User: How can an antibody grip a helical surface where acidic side chains lie beside small nonpolar ones and a tyrosine? The target is an LTXXQ motif family protein from Telmatospirillum siberiense, and the binder is an antibody Fv.

Target sequence: MLSADRAERRIRELHEKLGITQEQEGLWGTVAQTMRDNGKTFETSMADRSARLKDKNLTAVDDLKSFQVIADQHADGLKRLIPAFEELYAAMTPDQQKRADHVFGEHQRHAHMSHM

Starting design: VH: EVKLHQSGAELVNPGASVKISCKAPGYGSLLLLVEWVKQRPGHGLEWIGEIYTRSGKTNYNEKFKDKATFTADTSSNTAYMQLSSLTSDDSAVYYCAKGRFYYWGQGTTVTVSS VL: DIELTQSPSSMYASLGERVTITCKASQDISNRLNWFQQKPGKSPKTLIYHATTLMDGVPSRFSGSGSGQDYSLIISSLEFEDMGIYYCLQDYSSPFTFGGGTKLELK

Predicted structure:
């Protein structure tokens, strides 16, 4: 899950790397906005967790529950992102799809978990 | 190399319906946009229409709007075209294609008995 | 509807010969032109999309050119396996339409 600032950098990077055409900008816009929304949700949750970790009364169960909230938000973010990206991907040329497969495959290997 | 598999040949009576399937193999080949094409000797190739399999959005050639109906089953990575009220003019080879005509199925021959 | 006119409708050529097939659109289609090869009894195989971009696995002897209304498929040095019928298709405007085909036969 990317922070809001990192999400904007990733959005610009992907737009260029995927070679988004004028005809695809509408579909891309939906993907980009989903990435922005996911980034804001992640940033808020990390700030809330950081505040809770400063609480000296935090139990191990409380800590696990706070981690679960972040994991659930990541899953929900993917549930929203996947349909948007599928519509864009369907409109891509073979060359664009290969680039997309490479870009997402590379990101997966480096980060283990994509915040997109 | 993407390979699309279509259902087998059909010999049908006038007025009947037929449903043709188009499936991509399960590994690495999502069937997200499917084009359908008709080929007859003397009439060349004709675009029937397309389906976006996830949303179910369809675009039909007006010539075929009352003849063909597209559906899809995303869990099996399969698209379908149903042809209704068959006549001898519907005897043809029908192809599916993945994406904007990038990869083609092997074709399904439909023969309507006279 | 956009009409595509292919020329010639059929031709004979020798191995090693340079072959040019043309496709003329009834209006500007902004390079949204595909080329397909169909061998006897087989399904079409896409060679080129967006007028000039080769599909993976297509031999480099194939190329596409043109713009606006006028497009060409070029085989730089004909090989035996290149026999068949070649079609163009525009995906610029619905309904998408095909050319009439060009049958390529060896002498």
């Amino acid at each position: 899950m990317l922070s809001a600032d990192r999400a904007e950098r990733r959005i610009r990077e992907l737009h260029e790397k995927l070679g988004i055409t004028q005809e695809q900008e509408g579909l891309w816009g939906t993907v980009a906005q989903t990435m922005r929304d996911n980034g804001k949700t992640f940033e808020t949750s990390m700030a809330d967790r950081s505040a809770r970790l400063k609480d000296k009364n935090l139990t191990a169960v409380d800590d696990l529950k706070s981690f679960q909230v972040i994991a659930d938000q990541h899953a929900d973010g993917l549930k929203r992102l996947i349909p948007a990206f599928e519509e864009l991907y369907a409109a891509m040329t073979p060359d664009q799809q290969k680039r997309a497969d490479h870009v997402f495959g590379e990101h997966q290997r480096h980060a283990h978990m994509s915040h997109m | 190399e993407v390979k699309l598999h279509q259902s087998g040949a059909e010999l049908v009576n006038p007025g009947a319906s037929v449903k043709i399937s188009c499936k991509a193999p399960g590994y690495g080949s999502l069937l997200l946009l499917v084009e359908w094409v008709k080929q007859r000797p003397g009439h060349g190739l004709e675009w029937i229409g397309e389906i976006y399999t996830r949303s179910g959005k369809t675009n039909y050639n007006e010539k075929f709007k009352d003849k063909a109906t597209f559906t899809a089953d995303t869990s099996s990575n399969t698209a379908y075209m149903q042809l209704s009220s068959l006549t001898s003019d519907d005897s043809a080879v029908y192809y599916c294609a993945k994406g904007r005509f990038y990869y083609w199925g092997q074709g399904t021959t439909v023969t309507v008995s006279s | 509807d956009i009409e595509l006119t292919q020329s010639p409708s059929s031709m004979y050529a020798s191995l090693g010969e340079r072959v040019t097939i043309t496709c003329k659109a009834s209006q500007d289609i902004s390079n949204r032109l595909n080329w397909f090869q169909q061998k006897p009894g087989k399904s079409p195989k896409t060679l080129i999309y967006h007028a000039t971009t080769l599909m993976d696995g297509v031999p480099s002897r194939f190329s596409g050119s043109g713009s606006g209304q006028d497009y060409s498929l070029i085989i730089s040095s004909l090989e035996f396996e290149d026999m068949g019928i070649y079609y163009c298709l525009q995906d610029y405007s619905s309904p998408f339409t095909f050319g009439g085909g060009t049958k390529l036969e060896l002498k």

Reply: It has to cover the nonpolar surface without stripping water from charges that then lack a partner. Every structure and effect discussed here is a prediction, with no binding measurement behind it. Numbering is sequential along each chain, and binder residues carry VH or VL. Each variant is compared with the parent, the best design up to that point.

User: What happens with VH Y103A and VL Y49S?

Reply: VH Tyr103 grazes target Pro94, while VL Tyr49 rests on target Thr93 and Pro94 and hydrogen bonds to the backbone and side chain of Asp95. The pair is predicted to be deleterious. No reliable pose emerges, but losing both rings plausibly leaves the proline less covered.

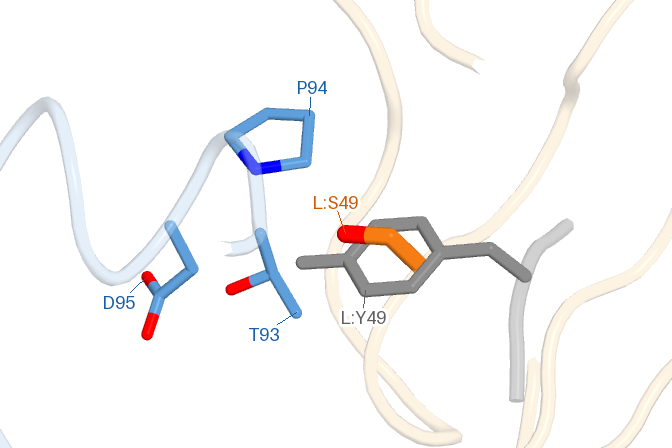
VL Y49S is shown by target Thr93, Pro94 and Asp95, with the old side chain gray, the new one orange and target residues blue. Each close-up shows one of several predicted models, with close polar atoms joined by dashes; some don't hold up in repeat predictions, and the text doesn't count them.

User: And VH L33Q with VL R32P?

Reply: VH Leu33 lightly touches target Ala90, and VL Arg32 forms a salt bridge with target Glu23. Predicted binding is reduced. The new contacts are uncertain, though proline cannot keep the salt bridge and may distort its loop.

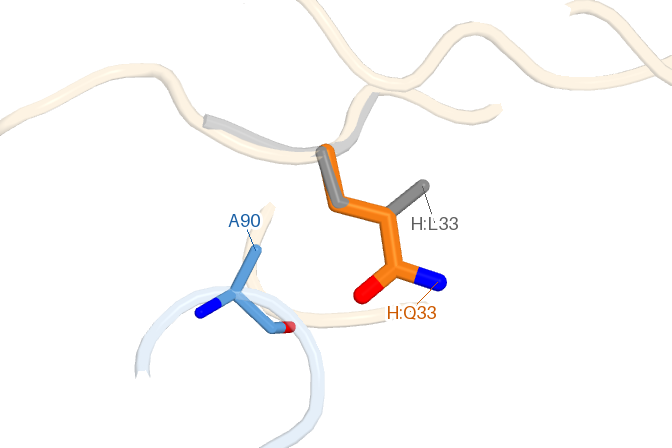
VH L33Q is overlaid on the parent's pose beside target Ala90.

User: What about VH L32F and VL Y49R?

Reply: VH Leu32 lies against target Tyr89 and Ala90, and VL Tyr49 against target Thr93 and Pro94. This variant is expected to be a weaker binder. It cannot be placed with confidence; phenylalanine may crowd its spot, or arginine may be a poor substitute for a flat ring.

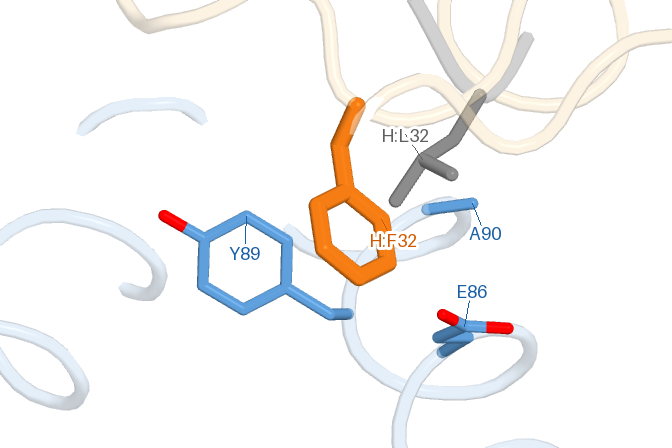
VH L32F is shown with target Glu86, Tyr89 and Ala90.

User: How do VH L32D and VH Y52G fare?

Reply: Both original residues contact target Ala90, and the leucine also meets Tyr89. The replacements are predicted to be harmful. The geometry is unresolved, but aspartate brings charge to a nonpolar contact and glycine leaves no side chain to pack.

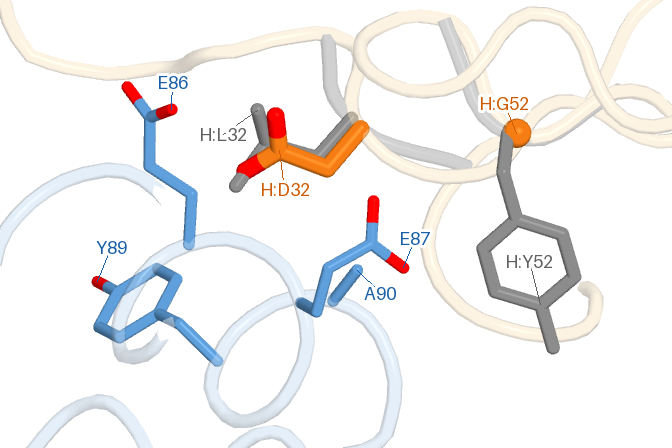
VH L32D and VH Y52G are overlaid on the parent's pose near target Glu86, Glu87, Tyr89 and Ala90.

User: What about VH L30T with VL R32K?

Reply: VH Leu30 has no consistent target contact, and VL Arg32 pairs with target Glu23. Predicted binding is reduced, with no dependable pose. Since lysine keeps the charge, the contacts do not readily explain this.

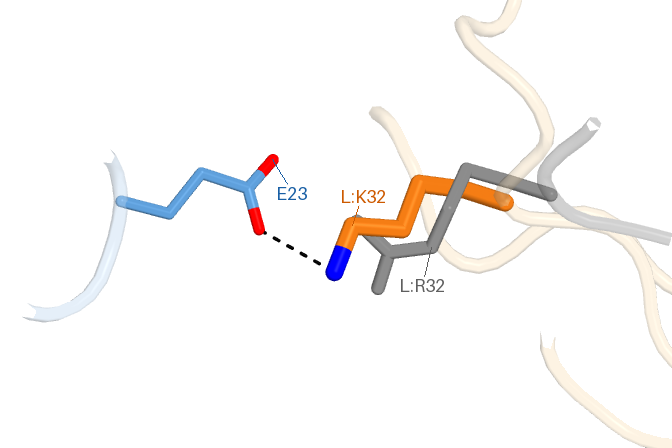
VL R32K is shown beside target Glu23.

User: And VH L33F with VH S55H?

Reply: VH Leu33 brushes target Ala90, and VH Ser55 brushes target Glu87. The combination is predicted to be deleterious, so the starting design remains the parent. Both side chains grow, but without a trustworthy structure, crowding is only a guess.

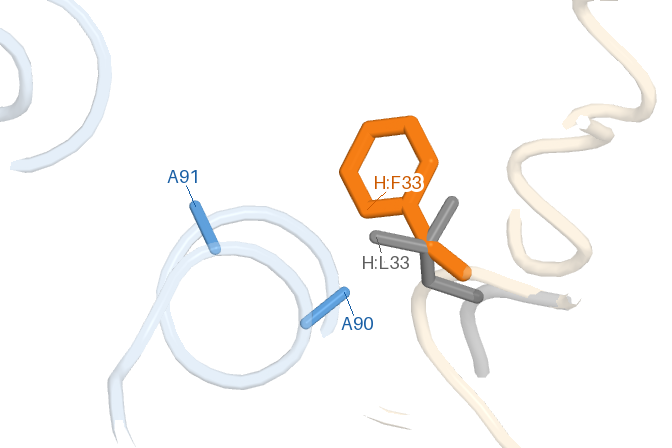
VH L33F is overlaid on the parent's pose near target Ala90 and Ala91.

User: What do VH Y52R and VL D91H do?

Reply: VH Tyr52 rests on target Ala90, while VL Asp91 has no regular partner on the target. The pair is predicted to be beneficial, and this variant becomes the parent. VH Arg52 forms a salt bridge with target Glu87, whereas VL His91 makes no lasting contact. The new bridge is a plausible cause, but removing an aspartate could also suit this acidic surface, so neither replacement earns sole credit.

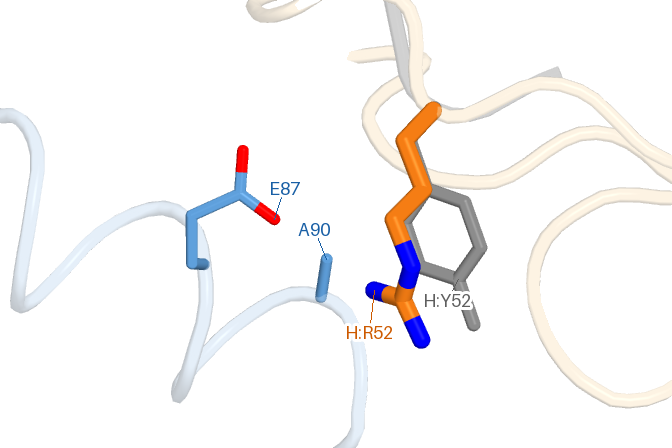
VH Y52R is shown with target Glu87 and Ala90.

User: What about VL Y49I and VL H50N?

Reply: VL Tyr49 covers target Thr93 and Pro94 and hydrogen bonds to Asp95; VL His50 only skims Thr93. Predicted binding is greatly reduced. No pose is convincing, but isoleucine offers neither the tyrosine's flat face nor its hydroxyl, which may matter.

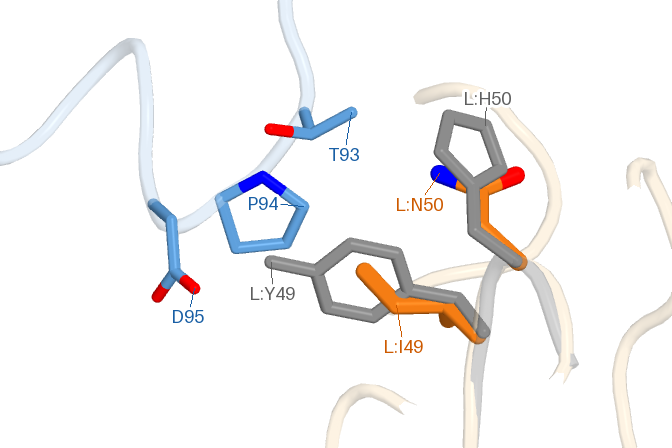
VL Y49I and VL H50N are overlaid on the parent's pose by target Thr93, Pro94 and Asp95.

User: And VH L32Q with VL R32Y?

Reply: VH Leu32 sits against target Tyr89 and Ala90, and VL Arg32 bridges to target Glu23. The variant is expected to be a much weaker binder. Its placement is uncertain, though making a nonpolar contact polar and removing a charge pair could both contribute.

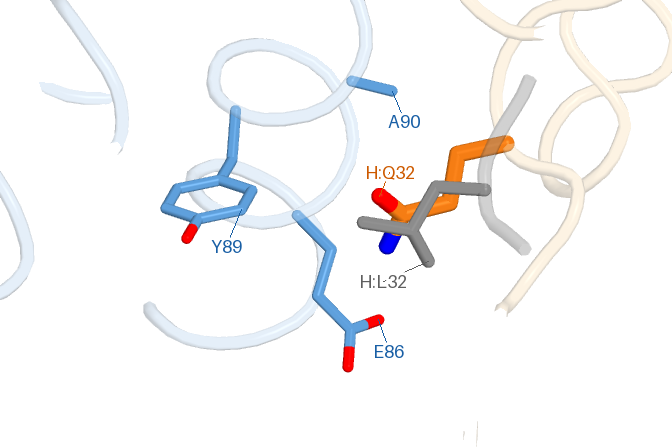
VH L32Q is shown near target Glu86, Tyr89 and Ala90.

User: What if those positions take VH L32H and VL R32K?

Reply: The same contacts are involved, the leucine with target Tyr89 and Ala90 and the arginine with target Glu23. This is predicted to be harmful, and no clear pose results. Leucine's aliphatic shape may fit better than polar or aromatic groups, although each of its replacements comes with another change.

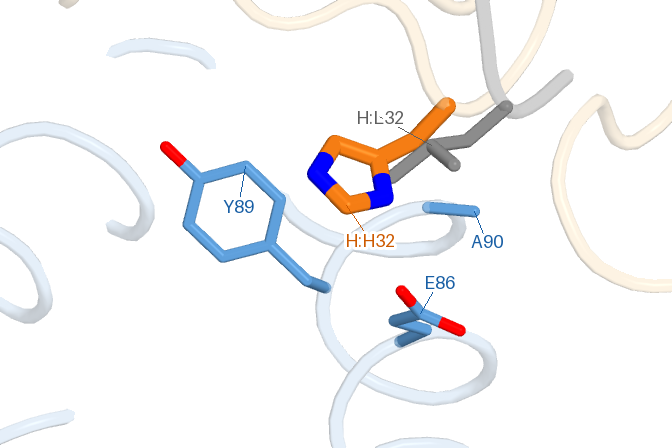
VH L32H is shown near target Glu86, Tyr89 and Ala90.

User: How about VH Y102G and VL Y49R?

Reply: Both tyrosines press against target Thr93 and Pro94. Replacing them is predicted to be strongly deleterious. The complex cannot be modelled reliably, perhaps because this patch loses a ring from each chain at once.

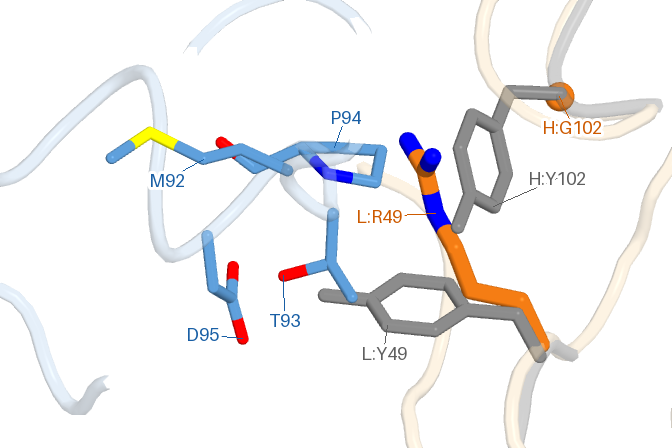
VL Y49R and VH Y102G are overlaid on the parent's pose by target Met92, Thr93, Pro94 and Asp95.

User: And VH R52G with VH Y102R?

Reply: VH Arg52 pairs with target Glu87, and VH Tyr102 lies on target Thr93 and Pro94. Predicted binding is reduced. The new arrangement is unclear, but glycine cannot form the bridge, and arginine probably fits the proline less well than tyrosine does.

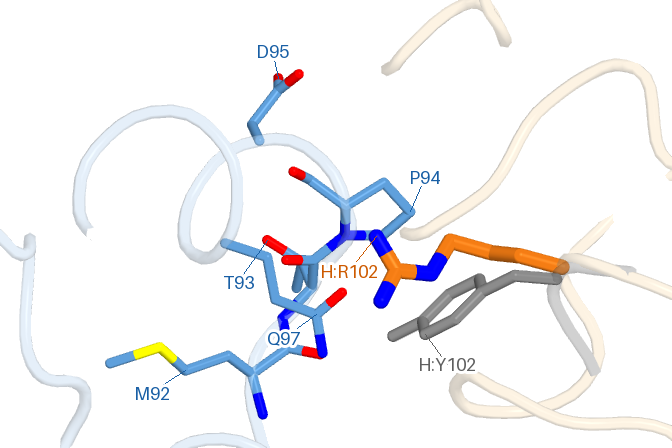
VH Y102R is overlaid on the parent's pose near target Thr93, Pro94 and Gln97.

User: What happens with VH R54L and VL H50N?

Reply: VH Arg54 lies against target Glu86 and forms a salt bridge with it, while VL His50 grazes target Thr93. Predicted binding is greatly improved, and both replacements pass into the new parent.

The pose shifts. VH Leu54 hydrogen bonds to target Glu86 through its backbone, and VL Asn50 has no stable contact. VH Leu30 now rests on target Asp101 and makes a backbone hydrogen bond to it, and VH Leu33 meets target Tyr89. In exchange, VH Leu32 leaves target Ala90, VL Arg32 loses target Glu23, and VL Tyr49 loses its bond to the backbone of target Asp95.

Giving up the long arginine may let VH settle differently against the helices, outweighing the lost salt bridges. VL H50N also occurs in a much poorer variant, alongside VL Y49I, but neither replacement here is tested alone.

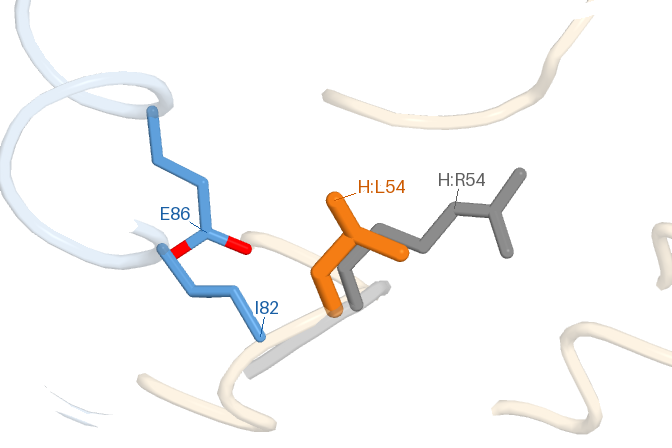
VH R54L is shown by target Ile82 and Glu86, with the old binder laid onto the new pose.

User: What about VH R52V and VH G99T?

Reply: VH Arg52 now leans on target Glu86 as well as bridging to Glu87, and VH Gly99 just reaches target Gln97. The pair is predicted to be very harmful. There is no firm pose, but valine cannot pair with glutamate, and threonine may strain a loop shaped around glycine.

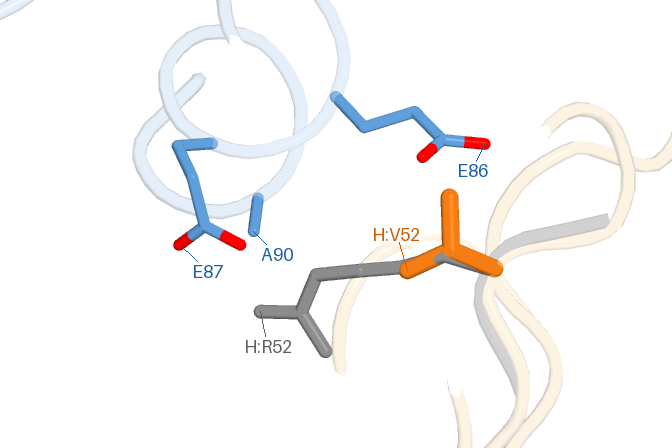
VH R52V is overlaid on the parent's pose near target Glu86, Glu87 and Ala90.

User: And VH L30T with VH R52Y?

Reply: VH Leu30 packs against target Asp101 and bonds to it through the backbone, while VH Arg52 engages target Glu86 and Glu87. This variant is expected to be a far weaker binder, with contacts that cannot be assigned. Restoring tyrosine removes the charge facing Glu87, and threonine may alter the packing or shape of its loop.

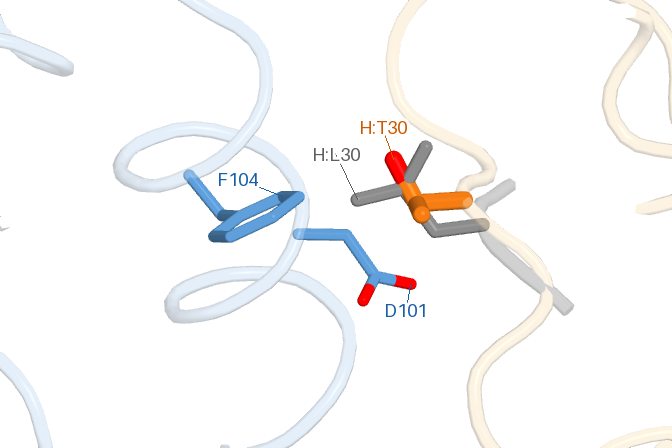
VH L30T is shown with target Asp101 and Phe104.

User: How do VH G28P and VH Y103A fare?

Reply: VH Gly28 lightly touches target Asp101 and His102, and VH Tyr103 skims target Pro94 and Lys98. Predicted binding is reduced, so the parent stays. VH Pro28 packs against target His102, while VH Ala103 has no steady partner. VH Leu30 moves its packing from target Asp101 to Gly105, and its hydrogen bond now goes to the Asp101 backbone. VH Arg100 gains a bond to the backbone of target Ala90, but VH Leu33 loses its packing there. With gains and losses mixed, the contacts give no clear explanation.

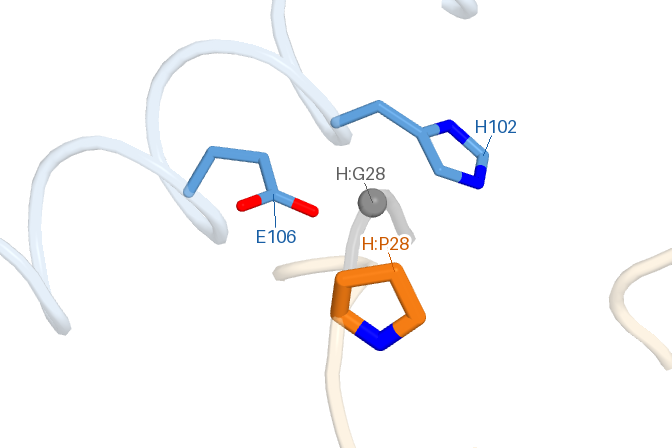
VH G28P is shown by target His102 and Glu106, with the old binder laid onto the new pose.

User: Which design is best overall?

Reply: It is the one carrying VH Y52R, VH R54L, VL H50N and VL D91H. It is expected to be a much stronger binder than the starting design, though its modelled interface is only moderately confident.

Final design: VH: EVKLHQSGAELVNPGASVKISCKAPGYGSLLLLVEWVKQRPGHGLEWIGEIRTLSGKTNYNEKFKDKATFTADTSSNTAYMQLSSLTSDDSAVYYCAKGRFYYWGQGTTVTVSS VL: DIELTQSPSSMYASLGERVTITCKASQDISNRLNWFQQKPGKSPKTLIYNATTLMDGVPSRFSGSGSGQDYSLIISSLEFEDMGIYYCLQHYSSPFTFGGGTKLELK

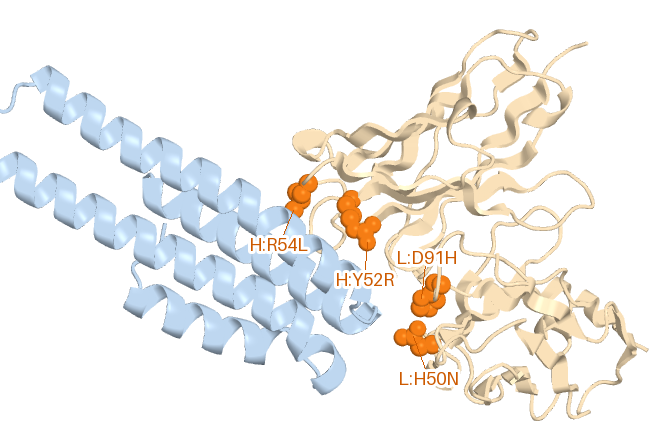
The whole final complex is shown with the target pale blue, the binder pale orange and side chains that differ from the start as orange spheres.

User: What does this target want from a binder?

Reply: The predictions favor positive charges and hydrogen bond donors facing several of its acids. VH Arg52 and VH Lys57 pair with target Glu87. Target Glu86 takes hydrogen bonds from VH Ser55 and the backbone of VH Leu54, so VH position 54 need not be charged. Target Asp101 meets VH Leu30 and VH Lys98, and that lysine also bonds to target Tyr89.

Between the acids, they favor leucines at VH 32 and 33 over the target's Tyr89 and Ala90 patch, and tyrosines at VH 102 and VL 49 on target Thr93 and Pro94, with VL Met55 also touching the proline.

They disfavor variants that give up those tyrosines or VH Arg52, put polar or aromatic residues at VH 32 or 33, or put threonine at VH 30. Variants replacing VL Arg32 also fare worse, although its salt bridge is absent from the final pose. All replacements come in pairs, so each single-position preference remains an inference.